# Side-chain changes in a minibinder against a Bacillus multidrug efflux regulator

Target, a Bacillus multidrug efflux transporter transcriptional regulatory protein, or one domain of it: MLDEEEIRIIQTEAEGIGPENVLNASYSKLKKFIESADGFTNNSYGATFSFQPYTSIDEMTYRHIFTPVLTNKQISSITPDMEITTIPKGRYACIAYNFSPEHYFLNLQKLIKYIADRQLTVVSDVYELIIPIHYSPKKQEEYRVEMKIRIAE

Starting binder, 68 residues: MPRSGFDDEELEELLSLLLQAIIELWRRIISRIVNGDDGDSEEIRRDLRMLRRMMRMYMEALREYFGR

In silico complex, binder last:
Amino acid sequence: MLDEEEIRIIQTEAEGIGPENVLNASYSKLKKFIESADGFTNNSYGATFSFQPYTSIDEMTYRHIFTPVLTNKQISSITPDMEITTIPKGRYACIAYNFSPEHYFLNLQKLIKYIADRQLTVVSDVYELIIPIHYSPKKQEEYRVEMKIRIAE
Amino acid sequence: MPRSGFDDEELEELLSLLLQAIIELWRRIISRIVNGDDGDSEEIRRDLRMLRRMMRMYMEALREYFGR
């Protein structure tokens, strides 16, 4: 377990993001979008979902999607769909690994088992963070995944 | 059973591209919020719709990969 500092985030409702049929014809469009992007960024992004004993990805839906806010500047306007909030300071059960589709669900299950084995009291949704390891979004092939959940002290 | 016709290597490439796209969309949204004016509201909403679509594709691709 780790004591974590407060993180400012901008979040919005996920509107039930989970697996569902998608258009395969979007692949070439996606490649063009990435090639046209000019971003150098060290931003990460995340999503939240409820703490449950998941047995399949089919059972998962995100509640909120978010990105950290790394500036202290006053945010001049925000749409009604979005809010500035925090991942609160506190004690967290955490797991971290280099992203691999093969390991995604296994590592979630490890976190769930850790909490159950230690009989920890959960007081938040699970926060999933995707963090680029290298500096160019157009060339990024490596991502670190952090999954963490707040534990009652 | 293959649902999309993608093999494992193609799904991994798709997942990588989706993660890149999601990060770029968030960067654009944050840039508009921090540096934009009142006229950017509809563009932010469009980017959010695209972002949600990319995240659905991400979850679907994970489901397809893990179910193999």

The binder's two helices lie against a largely hydrophobic site. Helix 1 contacts target Tyr27, Phe33, Tyr45 and Tyr143, while helix 2 reaches target Tyr62, Ile65, Phe99 and Phe105. All structures and outcomes are computed rather than measured, and may be mistaken. Each change is made in the binder and compared with the running best, initially the starting design.

## 1. L19M

Binder Leu19, in helix 1, packs against target Tyr45, Phe99, Ile130 and Tyr143. The calculation favors the variant, which becomes the running best. Met19 keeps all these partners except Tyr45; its flexible, unbranched chain may fit the aromatic pocket more easily.

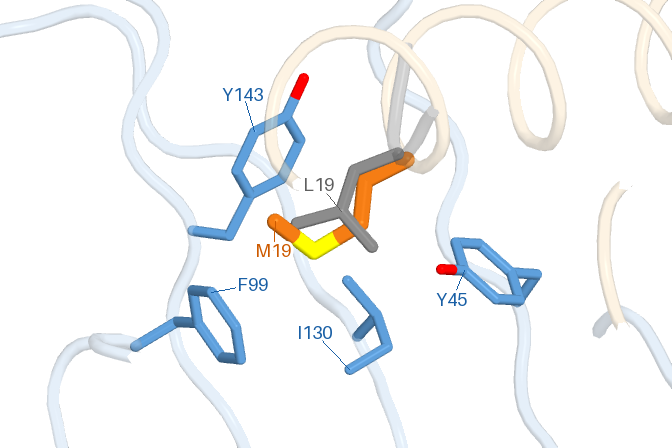
L19M, old side chain gray and new orange, with target Tyr45, Phe99, Ile130 and Tyr143 in blue. In every panel, a dashed line is a polar contact in that particular model; the text goes by what most predictions agree on, which may be fewer bonds.

## 2. I22M + M57Q

Binder Ile22 contacts target Tyr45, and Met57, in helix 2, rests on target Val22 and Ser26. The pair is predicted to be tolerated, without gain, and is not kept. Met22 still meets Tyr45, while Gln57 only grazes the target, suggesting that the Met57 contacts contribute little.

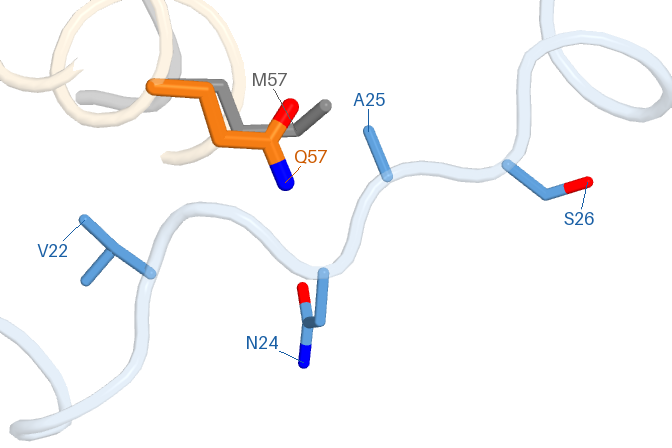
M57Q near target Val22, Asn24, Ala25 and Ser26.

## 3. I30G + L51Y

Binder Ile30 lies against target Thr67, and Leu51 against target Ile65. This variant scores far below the running best and is dropped. The model finds no reliable binding arrangement. Glycine removes packing and may weaken helix 1, while tyrosine may crowd Ile65; either could be responsible.

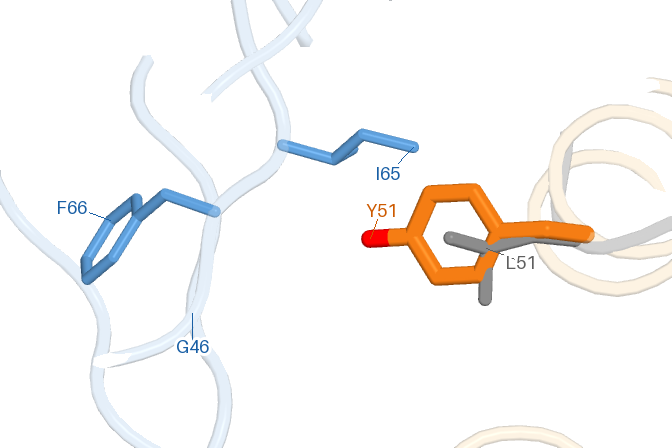
L51Y overlaid on the earlier pose, with target Gly46, Ile65 and Phe66.

## 4. R56A

Binder Arg56 only brushes target Gly18 and Glu20 in the running best. The calculation is indifferent to the change, so it is not adopted. Ala56 packs against target Ile17, and the positive charge appears dispensable beside this loop.

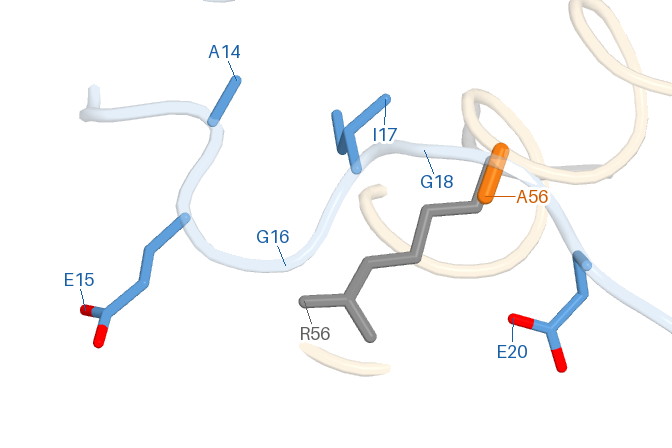
R56A beside target Glu15, Ile17, Gly18 and Glu20.

## 5. A21G

Binder Ala21 sets its methyl group against target Phe33. By the model, the variant is much less likely to bind, and alanine stays. Gly21 loses that contact and only skims target Ile34. Lost packing and a more flexible helix probably both contribute.

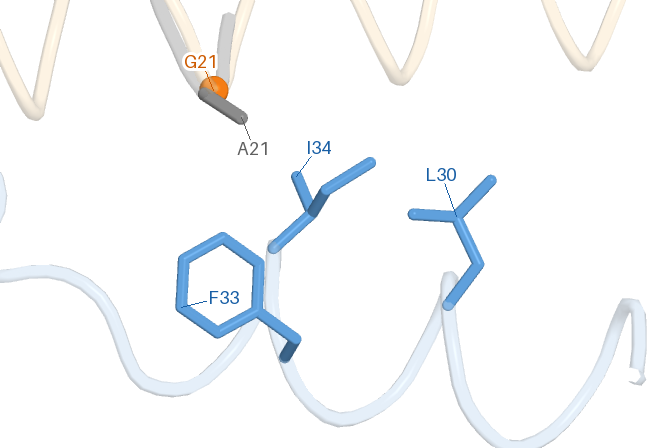
A21G with target Leu30, Phe33 and Ile34.

## 6. Q20D

Binder Gln20 packs against target Ile34, and its backbone hydrogen-bonds to target Tyr143. The change is predicted to be severely damaging and is discarded. No dependable pose emerges. Aspartate is shorter, suits helices poorly and brings negative charge near target Glu141, any of which could matter.

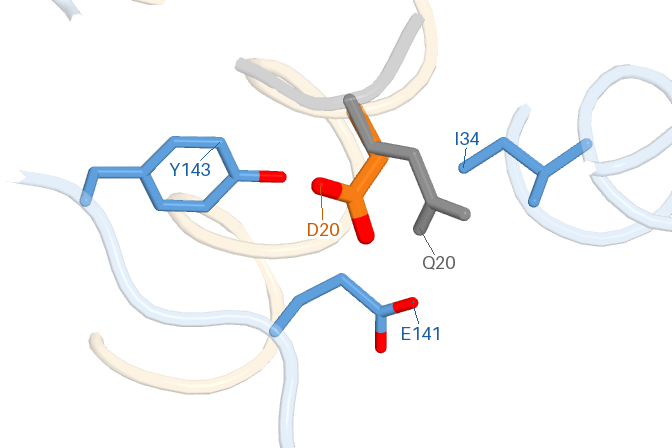
Q20D overlaid on the earlier pose, with target Ile34, Glu141 and Tyr143.

## 7. I23Q + F66A

Binder Ile23 contacts target Thr41, Tyr45, Pro132 and Tyr143. Phe66, at the end of helix 2, covers target Ile57, Pro101, Glu102 and Phe105. The pair is strongly disfavored by the calculation and is not retained. The complex cannot be modelled with confidence. Two hydrophobic side chains disappear together, so this variant cannot separate their effects.

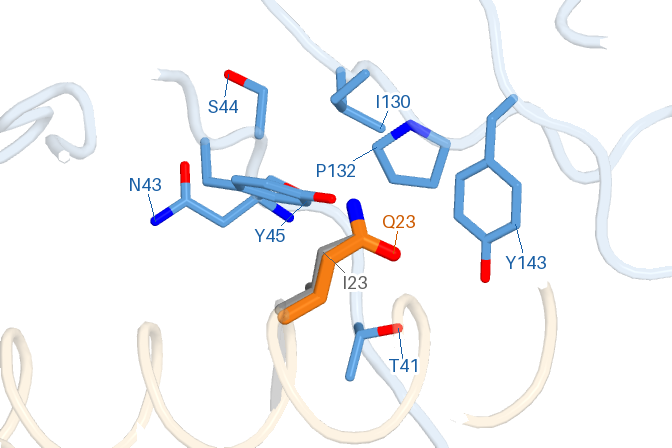
I23Q overlaid on the earlier pose, with target Thr41, Tyr45, Pro132 and Tyr143.

## 8. A61L

Binder Ala61 makes only marginal contact with target Leu23. Leucine here scores far below the running best and is set aside. It finds no steady partner, the binder shifts, and binder Glu13 loses its hydrogen bond to target Tyr27 and salt bridge to target Lys31. The added bulk may disturb how the helices sit.

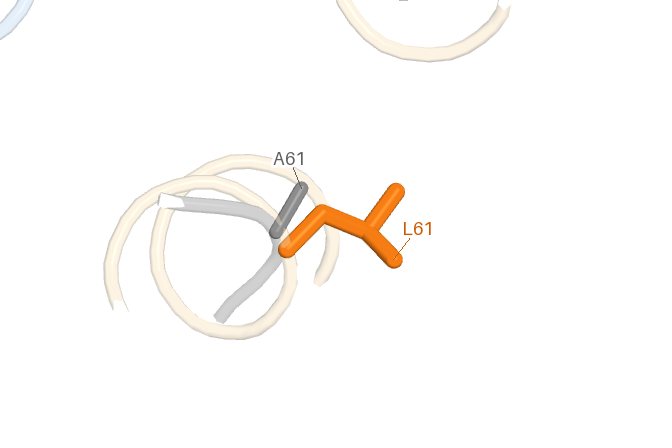
A61L with the old binder overlaid on the new pose and no target residue close enough to draw.

## 9. E24I + V34E

Binder Glu24 lies against target Phe33 and Ala37, and Val34 touches target Lys73. The combination is predicted to be advantageous and becomes the running best. Ile24 keeps both partners and adds target Ile34, while Glu34 has no lasting target contact. Replacing a charge on a nonpolar patch plausibly explains the gain, although neither change is tested alone.

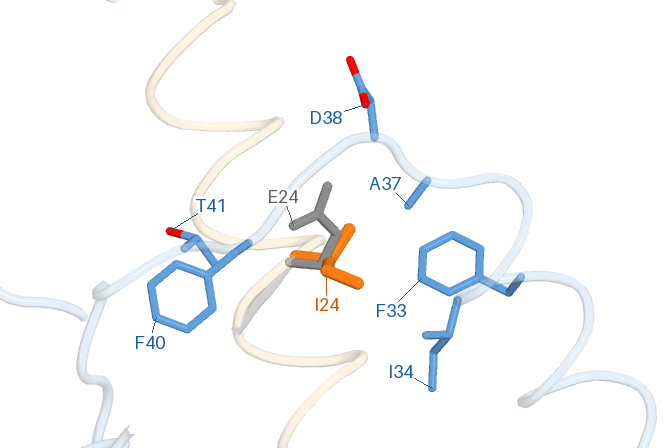
E24I with target Phe33, Ile34 and Ala37.

## 10. S16Y + I30L

Binder Ser16 sits at the fringe of target Glu141 and Tyr143, while Ile30 packs against target Ile10 and Thr67. The variant scores level with the running best, which stands. Tyr16 packs against target Phe99 and Tyr143 and hydrogen-bonds to the Phe99 backbone. However, Leu30 loses Ile10, and binder Tyr58 and Leu62 lose Phe99, so gains and losses may cancel.

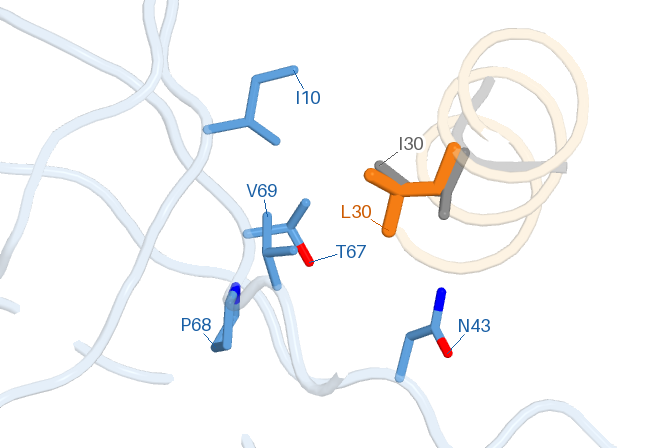
I30L with target Ile10, Thr67 and Val69.

## 11. R3L + I30L

Binder Arg3, in the N-terminal loop, has no steady partner, and Ile30 contacts target Ile10 and Thr67. The calculation heavily disfavors this pair, and it is dropped. No credible pose results. Because I30L was tolerated alongside S16Y, suspicion falls on R3L or the combination, but the contacts offer no explanation.

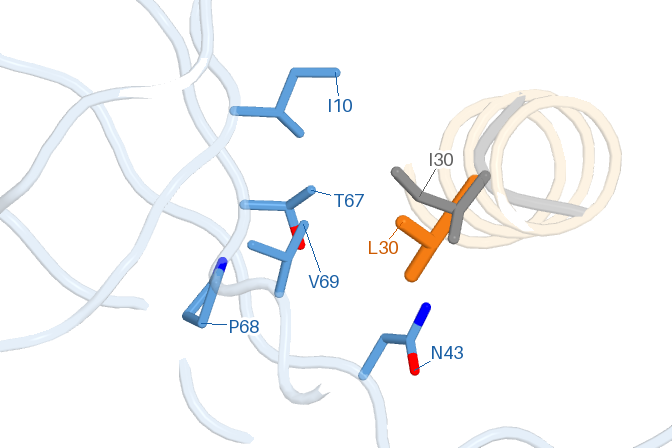
I30L overlaid on the earlier pose, with target Ile10, Thr67 and Val69.

## 12. M19I + I22M

In the running best, binder Met19 contacts target Tyr45, Phe99, Ile130 and Tyr143, and Ile22 also meets Tyr45. Binding is much less likely by the model, so neither change is kept. Both new residues retain those partners, but binder Glu13, Met55 and Leu62 lose packing against target Tyr27, Tyr45 and Phe99, respectively. Since I22M was tolerated in variant 2, the rigid, beta-branched Ile19 is the likelier cause.

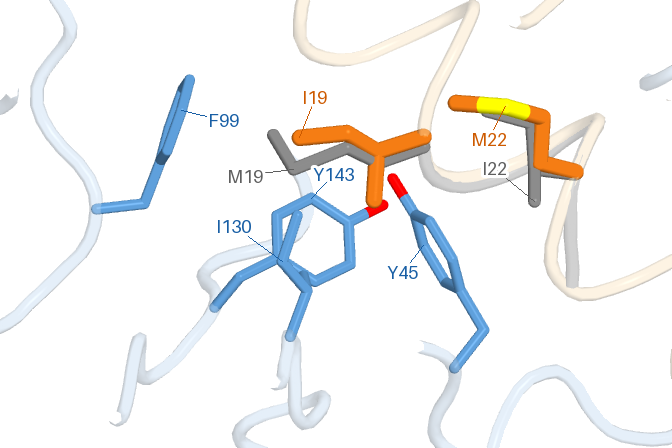
M19I + I22M with target Tyr45, Phe99, Ile130 and Tyr143.

## 13. A21Y + R49W

Binder Ala21 fits against target Phe33 and Ile34, whereas Arg49 has no consistent target contact. The variant scores below the running best and is not adopted. Trp49 also lacks a partner. Tyr21 packs against target Leu30 and Phe33, but binder Leu25 and Met50 lose Phe33, and Met54 loses Leu30. The large ring may displace its neighbors.

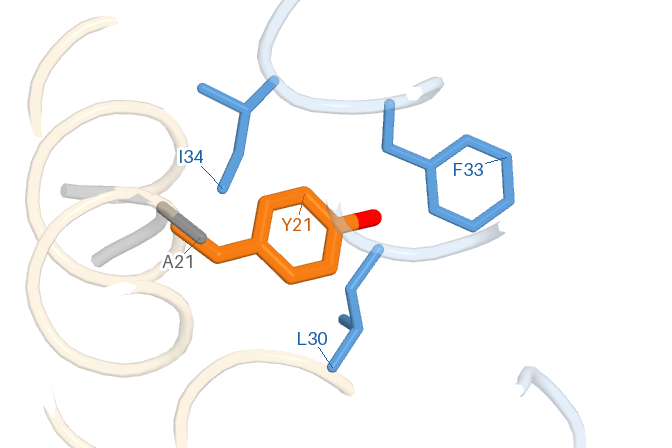
A21Y with target Leu30, Phe33 and Ile34.

## 14. I23Q + M55Y

Binder Ile23 contacts target Thr41, Asn43, Tyr45 and Pro132, while Met55 packs against target Tyr45, Tyr62 and Ile65. Favored by the calculation, the pair is carried forward as the running best. Gln23 hydrogen-bonds to target Thr41, Asn43 and Tyr143. Tyr55 keeps the methionine's partners, adds target Gly46 and Ala47, and hydrogen-bonds to the Gly46 backbone.

Both residues seem to satisfy polar groups while preserving packing, though their shares of the gain are unknown. The result also points to F66A as the likelier problem in variant 7.

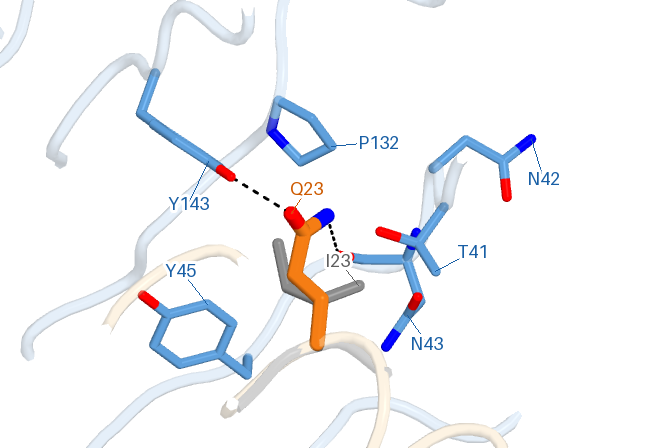
I23Q with target Thr41, Asn43, Tyr45 and Tyr143.

## 15. M19L + L51D

Binder Met19 now contacts target Phe99, Ile130 and Tyr143, and Leu51 rests on target Ile65. The model predicts major damage, and the variant is discarded. Its placement on the target is uncertain. Leu19 supported a pose in the starting design, so a charged Asp51 against nonpolar Ile65 is the more probable cause.

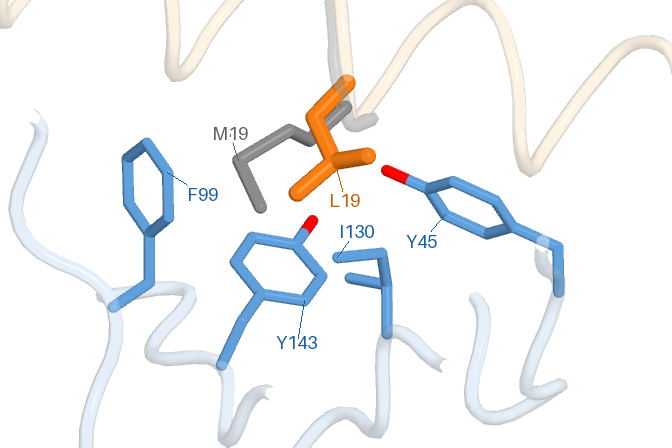
M19L overlaid on the earlier pose, with target Tyr45, Phe99, Ile130 and Tyr143.

## 16. L25N

Binder Leu25 packs against target Phe33. Asparagine makes binding far less likely, by the model, and leucine is retained. No well-defined complex is obtained. A short polar side chain probably covers the ring poorly and may also destabilize helix 1.

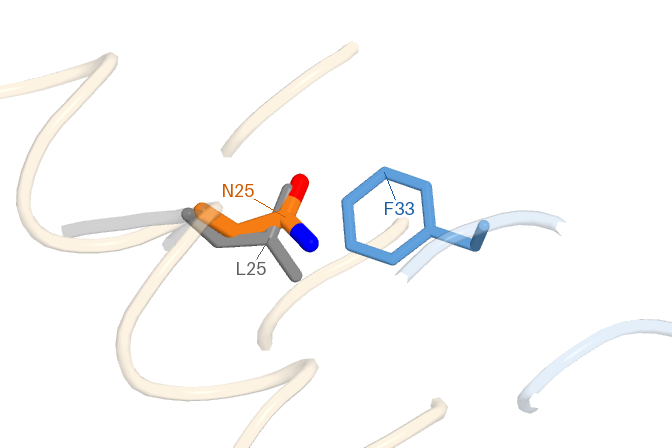
L25N overlaid on the earlier pose, with target Phe33.

## The resulting design

The overall best is variant 14, carrying L19M + I23Q + E24I + V34E + M55Y. It scores far above the starting design, and its interface is predicted with confidence.

Final binder: MPRSGFDDEELEELLSLLMQAIQILWRRIISRIENGDDGDSEEIRRDLRMLRRMYRMYMEALREYFGR

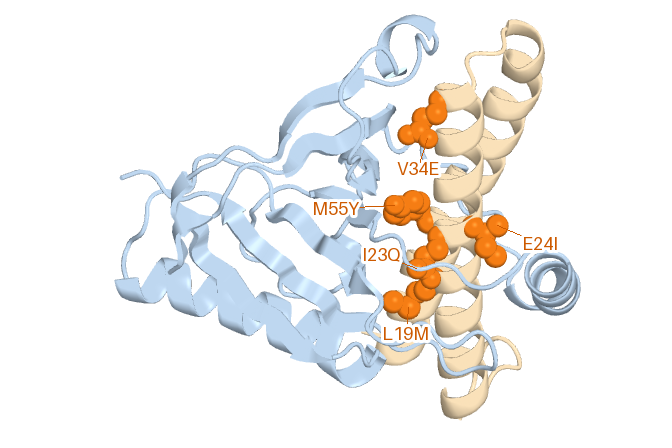
The final complex, target pale blue and binder pale orange, with side chains that differ from the start as orange spheres.

## What the target wants from a binder

The predictions favor close nonpolar packing around target Phe33: a small alanine at binder position 21, leucine at 25 and, from a paired change, isoleucine at 24. The pocket formed by target Phe99, Ile130 and Tyr143 prefers flexible methionine at binder position 19.

Polar groups are favored where they find partners, as binder Gln23 and Tyr55 together do around target Tyr45. Paired changes also suggest keeping aliphatic side chains at binder positions 30 and 51, against target Thr67 and Ile65, and a large hydrophobic one at 66, against target Phe105. Positions 56 and 57 appear more permissive.

The calculations argue against glycine at binder position 21, aspartate at 20, asparagine at 25 and leucine in place of Ala61. With less certainty, they also disfavor beta-branching at 19, a large ring at 21, glycine at 30, and aspartate or tyrosine at 51.